Interviewer: The target is 8-oxo-dGTP diphosphatase: MQRYAGVVARYDGMVALVREEYHAWDAPYWNLPSGAVEDGEVPASGAARELREESGLRAAAGELELVWTTRTVADGRATSRSWNYLVDVADPAFAVDDPDGSVMEVRWFPVPDAVRLLGEMPYPPIAVPAVDYLTSGVPGRNWVFTLADANWTWSS

The starting minibinder is: MKKKMTKKEIDEFTEEMKKDMEKAKTKEEVLEVFNEFLDKGNFDKQSLLIVFAMLYTKYYNKIKD

Backbone model:
Amino acid sequence: MQRYAGVVARYDGMVALVREEYHAWDAPYWNLPSGAVEDGEVPASGAARELREESGLRAAAGELELVWTTRTVADGRATSRSWNYLVDVADPAFAVDDPDGSVMEVRWFPVPDAVRLLGEMPYPPIAVPAVDYLTSGVPGRNWVFTLADANWTWSS
Amino acid sequence: MKKKMTKKEIDEFTEEMKKDMEKAKTKEEVLEVFNEFLDKGNFDKQSLLIVFAMLYTKYYNKIKD
Repeated sequence: MQRYAGVVARYDGMVALVREEYHAWDAPYWNLPSGAVEDGEVPASGAARELREESGLRAAAGELELVWTTRTVADGRATSRSWNYLVDVADPAFAVDDPDGSVMEVRWFPVPDAVRLLGEMPYPPIAVPAVDYLTSGVPGRNWVFTLADANWTWSS
Repeated sequence: MKKKMTKKEIDEFTEEMKKDMEKAKTKEEVLEVFNEFLDKGNFDKQSLLIVFAMLYTKYYNKIKD
């Protein structure tokens, strides 16, 4: 089971998003700064590290507040979990140090724009919880996403 | 520590999957490609999981029942 961590990073009422692009898919998409939690790494530390790598934004793992989790099950097989955090950063300056080269850019967006862009991202286990949190402000949901016969369903 | 896939490796993996999906003529064949690539994929990069799932849903739903 793969483990992922993501961050809603805020500054001055803005949310940081990263733009990603892959050749096999038609179009770039915007995502939260996020990535895999490494072996032996706790999720909050993975979230802080990915935030730094993908955006240059700095926060100690202890400053991150867990605001939702996901579990994803594909065709009856458990496939992944995610832990997603909120943090208010002190320094808004970006610096991308992404050794994989997948992050094309990072930007600050007003919340309504971040909601729209995350809602257009084509992966429901990221899009649905992120939009819910940014529109409702309600933390603490533990989502389950199921992919069956190539269709997503979910509950929280 | 596991080696992270680079963007180039992710692109190569997903292009190979796309080519195999394009050959599939039935939903069962699409599912077989999905399971093959699920078994051999290194999902240390979340973007691989995202593109993988999107390709699966695209090609599965392209085939009429």

Designer: None of these binders has been made or assayed, so every structure and binding effect is a prediction.

Interviewer: The first candidate makes Phe34Ile and Leu38Glu in the binder's second helix. Phe34 grazes the target's Ala74 and Asp75, while Leu38 rests against its Arg77. What happens?

Designer: The pair is predicted to destabilize the complex greatly. No reliable binding arrangement emerges, so contacts cannot explain the loss. The starting design remains our template.

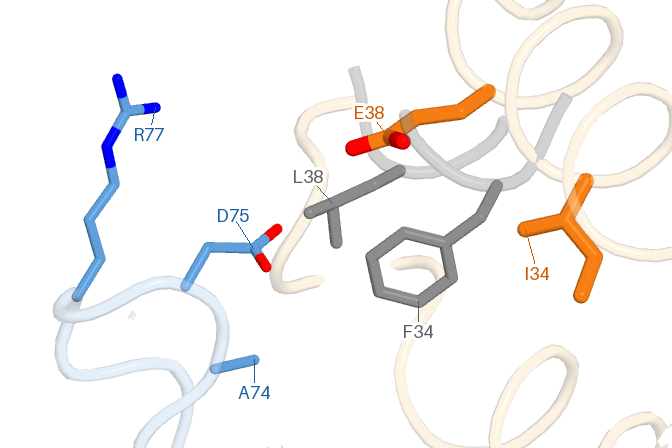
Leu38Glu and Phe34Ile near the target's Ala74, Asp75 and Arg77, with old side chains gray, new ones orange and target residues blue. Throughout, dashed lines are the polar contacts of just the one model drawn; some don't hold up in repeat predictions, and the text doesn't count them.

Interviewer: What about Lys18Tyr and Ser47Tyr? Lys18 skims the target's Ala24; Ser47, in the third helix, hydrogen-bonds to its Glu20 and Tyr22.

Designer: Destabilization is predicted. Tyr18 finds no lasting partner, and Tyr47 leans on the target's Tyr22 without either hydrogen bond. The ring may be too long to place its hydroxyl where serine does.

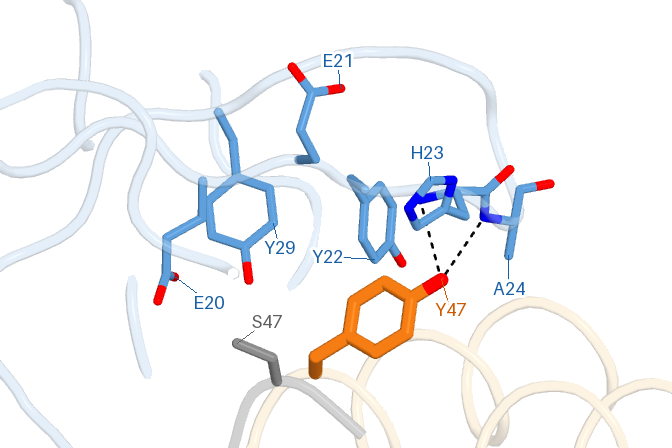
Ser47Tyr beside the target's Glu20 and Tyr22.

Interviewer: And Leu49Gln with Tyr56Leu? Leu49 lies against the target's Tyr4 and Tyr123. Tyr56 hydrogen-bonds to the target's Asp75 and contacts Leu147 and Ala150.

Designer: These are predicted to destabilize the complex. Gln49 hydrogen-bonds to the target's Tyr123 but gives up hydrophobic packing. Leu56 keeps the nonpolar contacts but has no hydroxyl for Asp75. Either loss could matter.

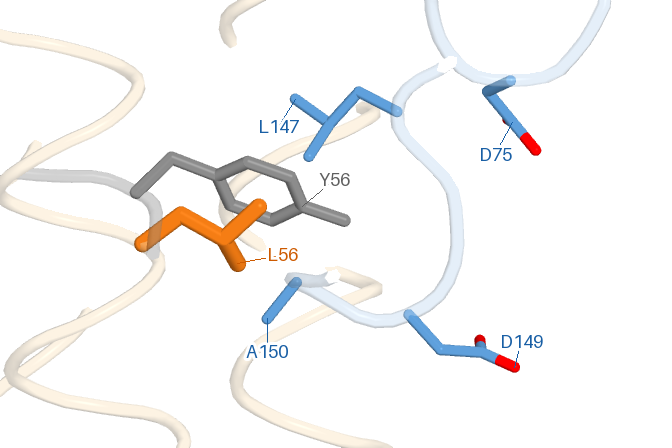
Tyr56Leu near the target's Asp75, Leu147 and Ala150.

Interviewer: Suppose Leu49Gln comes with Asp39Lys, at a residue that forms a salt bridge with the target's Arg77?

Designer: The complex is predicted to be less stable. Lys39 loses the bridge, plausibly repelled by arginine. Gln49 hydrogen-bonds to the target's Tyr4, Ser80 and Tyr123, which apparently does not compensate.

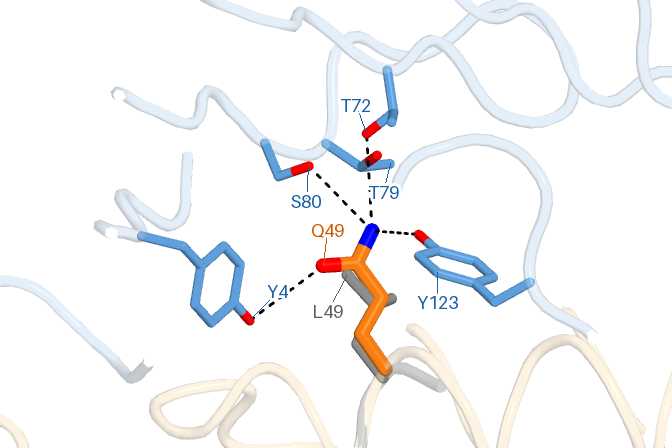
Leu49Gln among the target's Tyr4, Ser80 and Tyr123.

Interviewer: Next are the loop substitutions Asp44Gln and Lys45Gln. Asp44 brushes the target's Gln2, Tyr4 and Ala36; Lys45 bonds to its Asp100 and Ser102.

Designer: Predicted stability is about the same, and the template stays. Both glutamines make only glancing contact, so the lysine's salt bridge and hydrogen bond look dispensable.

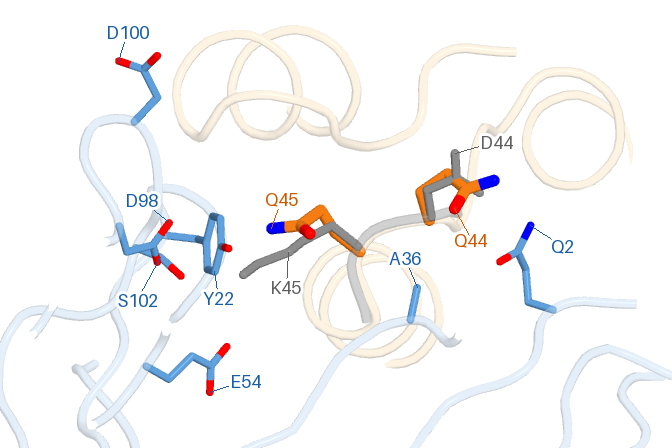
Lys45Gln and Asp44Gln near the target's Gln2, Ala36, Asp100 and Ser102.

Interviewer: How about Asp11Glu and Met54Ile? Asp11, in the first helix, hydrogen-bonds to the backbone of the target's His23. Met54 meets the target's Trp25 and Pro122.

Designer: They are predicted to destabilize the complex. Ile54 keeps both partners, while Glu11 touches His23 without the hydrogen bond, perhaps because it is one carbon too long.

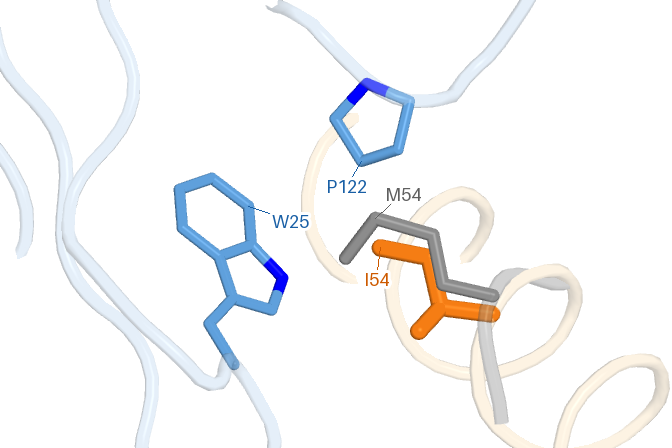
Met54Ile against the target's Trp25 and Pro122.

Interviewer: Then Ile50Val and Ala53Arg? Ile50 nestles among the target's Tyr29, Met121, Tyr123 and Ile126, and Ala53 also meets that Tyr123.

Designer: The prediction is a destabilized complex. Arg53 reaches the target's Trp152 and Pro122 backbone, but Val50 contacts only Pro122 and Tyr123. Valine may underfill the hydrophobic pocket.

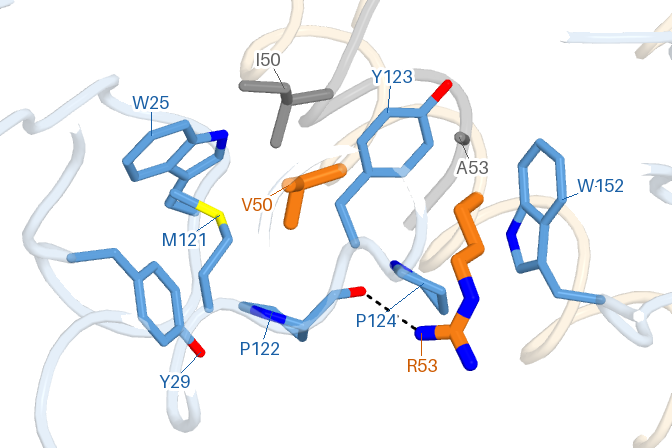
Ile50Val and Ala53Arg near the target's Tyr29, Pro122, Tyr123 and Trp152.

Interviewer: What of Leu38Pro and Tyr56Ile, replacing residues that contact the target's Arg77 and its Asp75 region, respectively?

Designer: Severe destabilization is predicted, with no dependable placement of the binder. Proline may disrupt the second helix, and isoleucine cannot supply tyrosine's hydrogen bond.

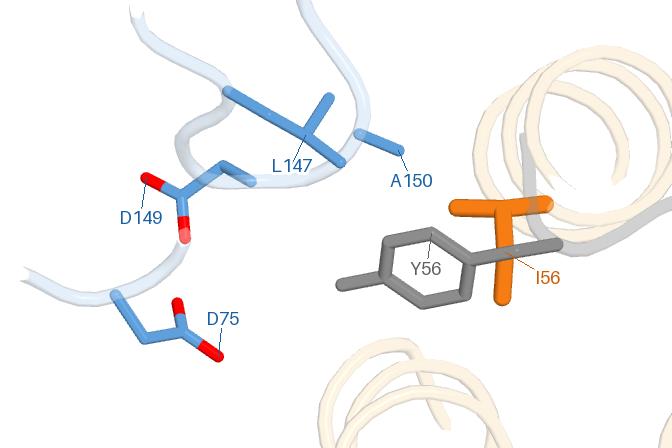
Tyr56Ile by the target's Asp75, Leu147 and Ala150.

Interviewer: Consider Glu15Gly and Asp44Arg. Glu15 hydrogen-bonds to the backbone of the target's Ala24, while Asp44 makes only light contact.

Designer: Together they are predicted to stabilize the complex, and this becomes the template. Gly15 hardly reaches Ala24, but Arg44 forms a salt bridge with the target's Asp39. A positive charge plausibly suits that acidic loop, though the glycine may contribute too.

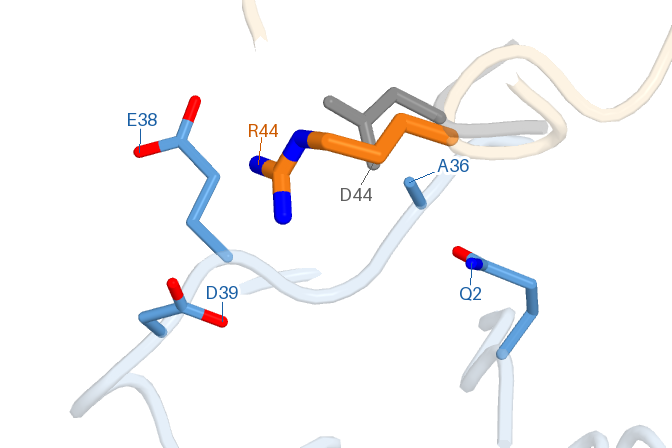
Asp44Arg near the target's Glu38 and Asp39.

Interviewer: What do Met5Arg and Phe34Tyr do? Met5 grazes the target's Asp100, and Phe34 its Ala74 and Asp75.

Designer: They are predicted to destabilize the complex. Arg5 stays peripheral, and Tyr34 settles against the target's Ala74 and Leu147. The binder shifts and its Lys4 loses a salt bridge to the target's Glu50, possibly offsetting that packing.

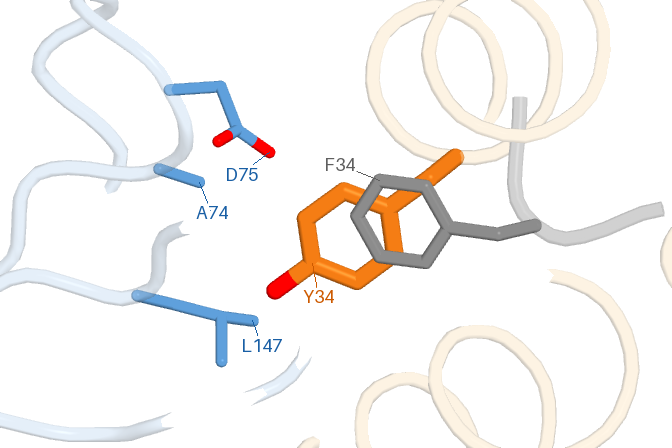
Phe34Tyr near the target's Ala74, Asp75 and Leu147.

Interviewer: And Thr14Val with Arg44Asp? Thr14 skims the target's Ala24, and Arg44 pairs with the target's Asp39.

Designer: Predicted stability falls. Val14 and Asp44 touch the target's Ala24 and Ala36, respectively, but the salt bridge disappears. Since Gly15 remains, this hints that arginine contributed to the earlier gain.

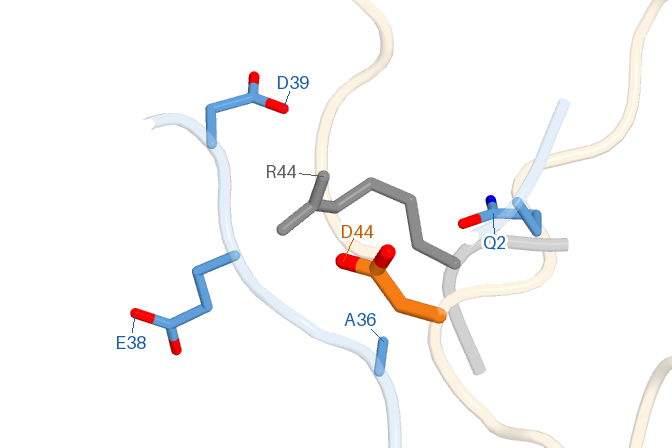
Arg44Asp near the target's Ala36, Glu38 and Asp39.

Interviewer: What if Arg44Tyr replaces that bridging residue, alongside Ala53Ser next to the target's Tyr123?

Designer: This candidate is predicted to destabilize the complex. The binder shifts, Tyr44 contacts the target's Ala36, Asp100 and Ser102, and Ser53 hydrogen-bonds to its Trp152. These additions may not repay the lost charge pairing.

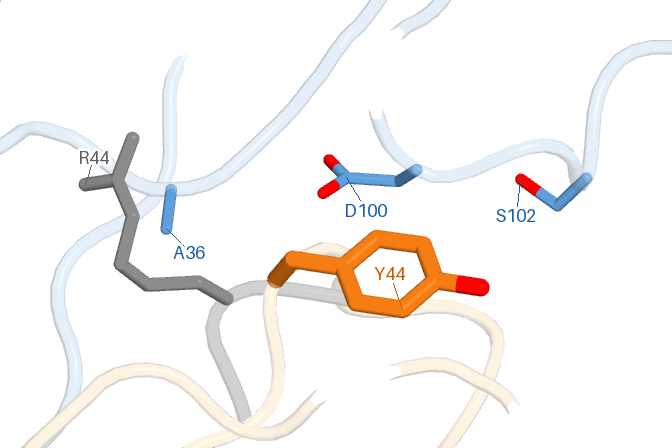
Arg44Tyr near the target's Ala36, Asp100 and Ser102, with the old binder laid onto the new pose.

Interviewer: Now Asp11Ser and Phe43Tyr. Asp11 engages the target's Tyr22 and His23; Phe43 touches the target's Gln2 and hydrogen-bonds to Tyr4 through its own backbone.

Designer: A large destabilization is predicted. Tyr43 keeps the hydrogen bond but loses the Gln2 contact. Ser11 has no stable partner, probably being too short to reach His23.

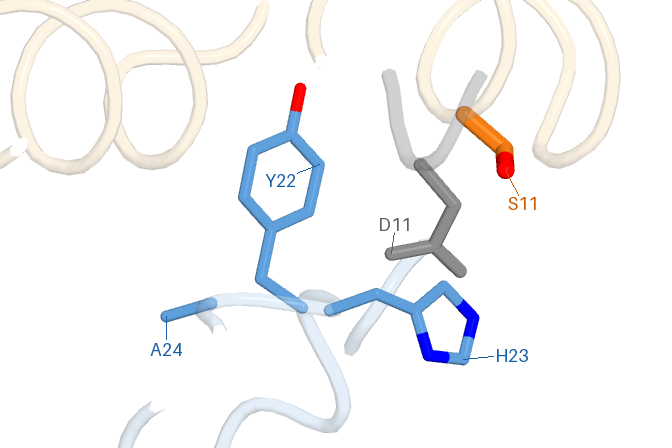
Asp11Ser beside the target's Tyr22, His23 and Ala24.

Interviewer: How does Phe34Tyr fare with Val51Ile? Phe34 is at the interface's edge, and Val51 rests on the target's Tyr22.

Designer: The combination is predicted to stabilize the complex and becomes the template. Tyr34 only brushes the target's Ala74, whereas Ile51 spans its Tyr22, Ala24 and Trp25. The extra carbon plausibly fills that aromatic patch, although neither substitution appears alone.

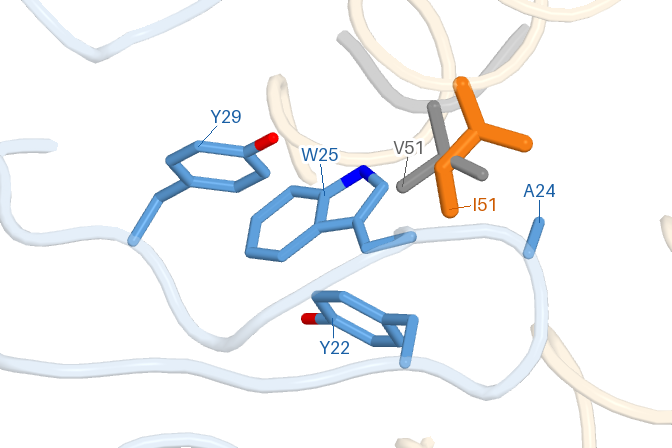
Val51Ile against the target's Tyr22, Ala24 and Trp25.

Interviewer: What about Arg44Asp with Gln46Ile? Arg44 now pairs with the target's Glu38, and Gln46 lies on its Tyr4.

Designer: Destabilization is the prediction. Ile46 contacts the target's Gln2, Tyr4 and Ala36, but Asp44 loses the salt bridge, again suggesting that positive charge fits there.

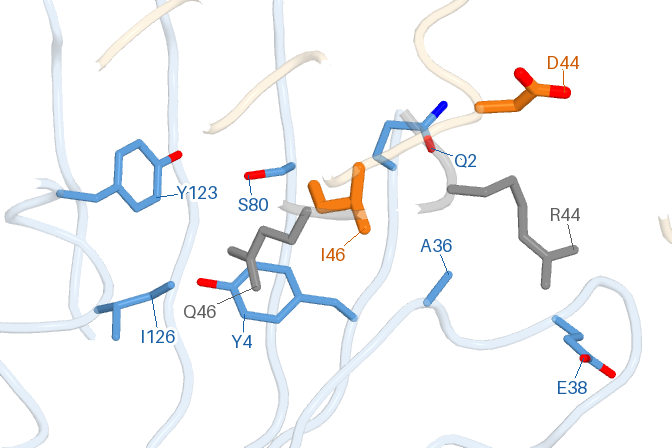
Gln46Ile and Arg44Asp near the target's Gln2, Tyr4, Ala36 and Glu38.

Interviewer: And Asp11Asn with Lys45Val? Asp11 holds the target's His23 backbone, while Lys45 now forms salt bridges with its Glu20 and Glu54.

Designer: Stability is predicted to be essentially unchanged, so the template stands. Asn11 preserves the hydrogen bond, suggesting that length matters more than charge. Val45 loses both bridges, which may be too exposed to water to contribute much.

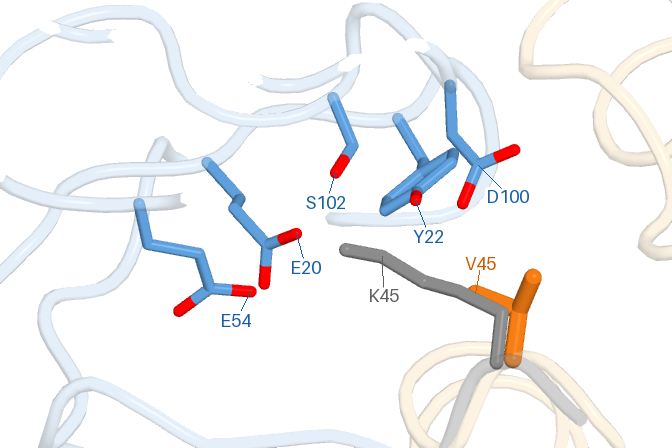
Lys45Val near the target's Glu20, Tyr22 and Glu54.

Interviewer: Take Ile10Lys and Tyr56Thr. Ile10 lies on the target's Tyr22, and Tyr56 contacts its Asp75, Leu147 and Ala150.

Designer: These are predicted to destabilize the complex sharply. Lys10 keeps its partner and adds a hydrogen bond to the target's Asp100 backbone, but Thr56 scarcely reaches Ala150. Losing the ring's reach is the likelier cause.

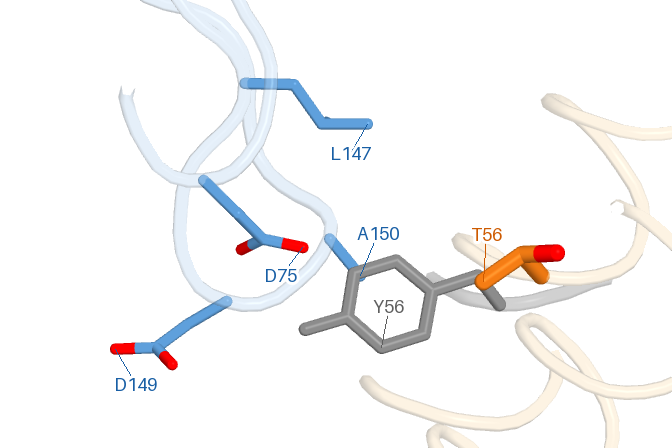
Tyr56Thr near the target's Asp75, Leu147 and Ala150.

Interviewer: Which design is best overall?

Designer: The one carrying Glu15Gly, Phe34Tyr, Asp44Arg and Val51Ile, whose complex is predicted to be far more stable than the starting one: MKKKMTKKEIDEFTGEMKKDMEKAKTKEEVLEVYNEFLDKGNFRKQSLLIIFAMLYTKYYNKIKD

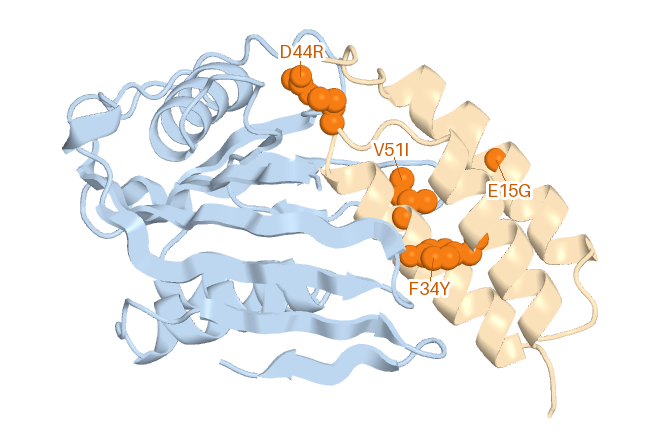
The final complex, with the target pale blue, the binder pale orange and side chains that differ from the start as orange spheres.

Interviewer: What does this target want from a binder?

Designer: Paired substitutions blur individual effects, but the predictions favor a hydrophobic face on the third helix: Leu49, Ile50, Ile51, Ala53 and Met54 against the target's Tyr4, Tyr22, Trp25, Pro122 and Tyr123. Nearby, they favor a small hydrogen-bonding Ser47, and Tyr56 reaching the target's Asp75.

Around that core, they favor arginine at binder position 44 facing the acidic loop, Leu38 and Asp39 beside the target's Arg77, and aspartate or asparagine at 11 for the target's His23 backbone. Position 45 appears tolerant. They argue against shrinking the binder's Ile50 or Tyr56, enlarging Ser47, making Leu49 polar, changing the side-chain length at 11, or putting proline at 38.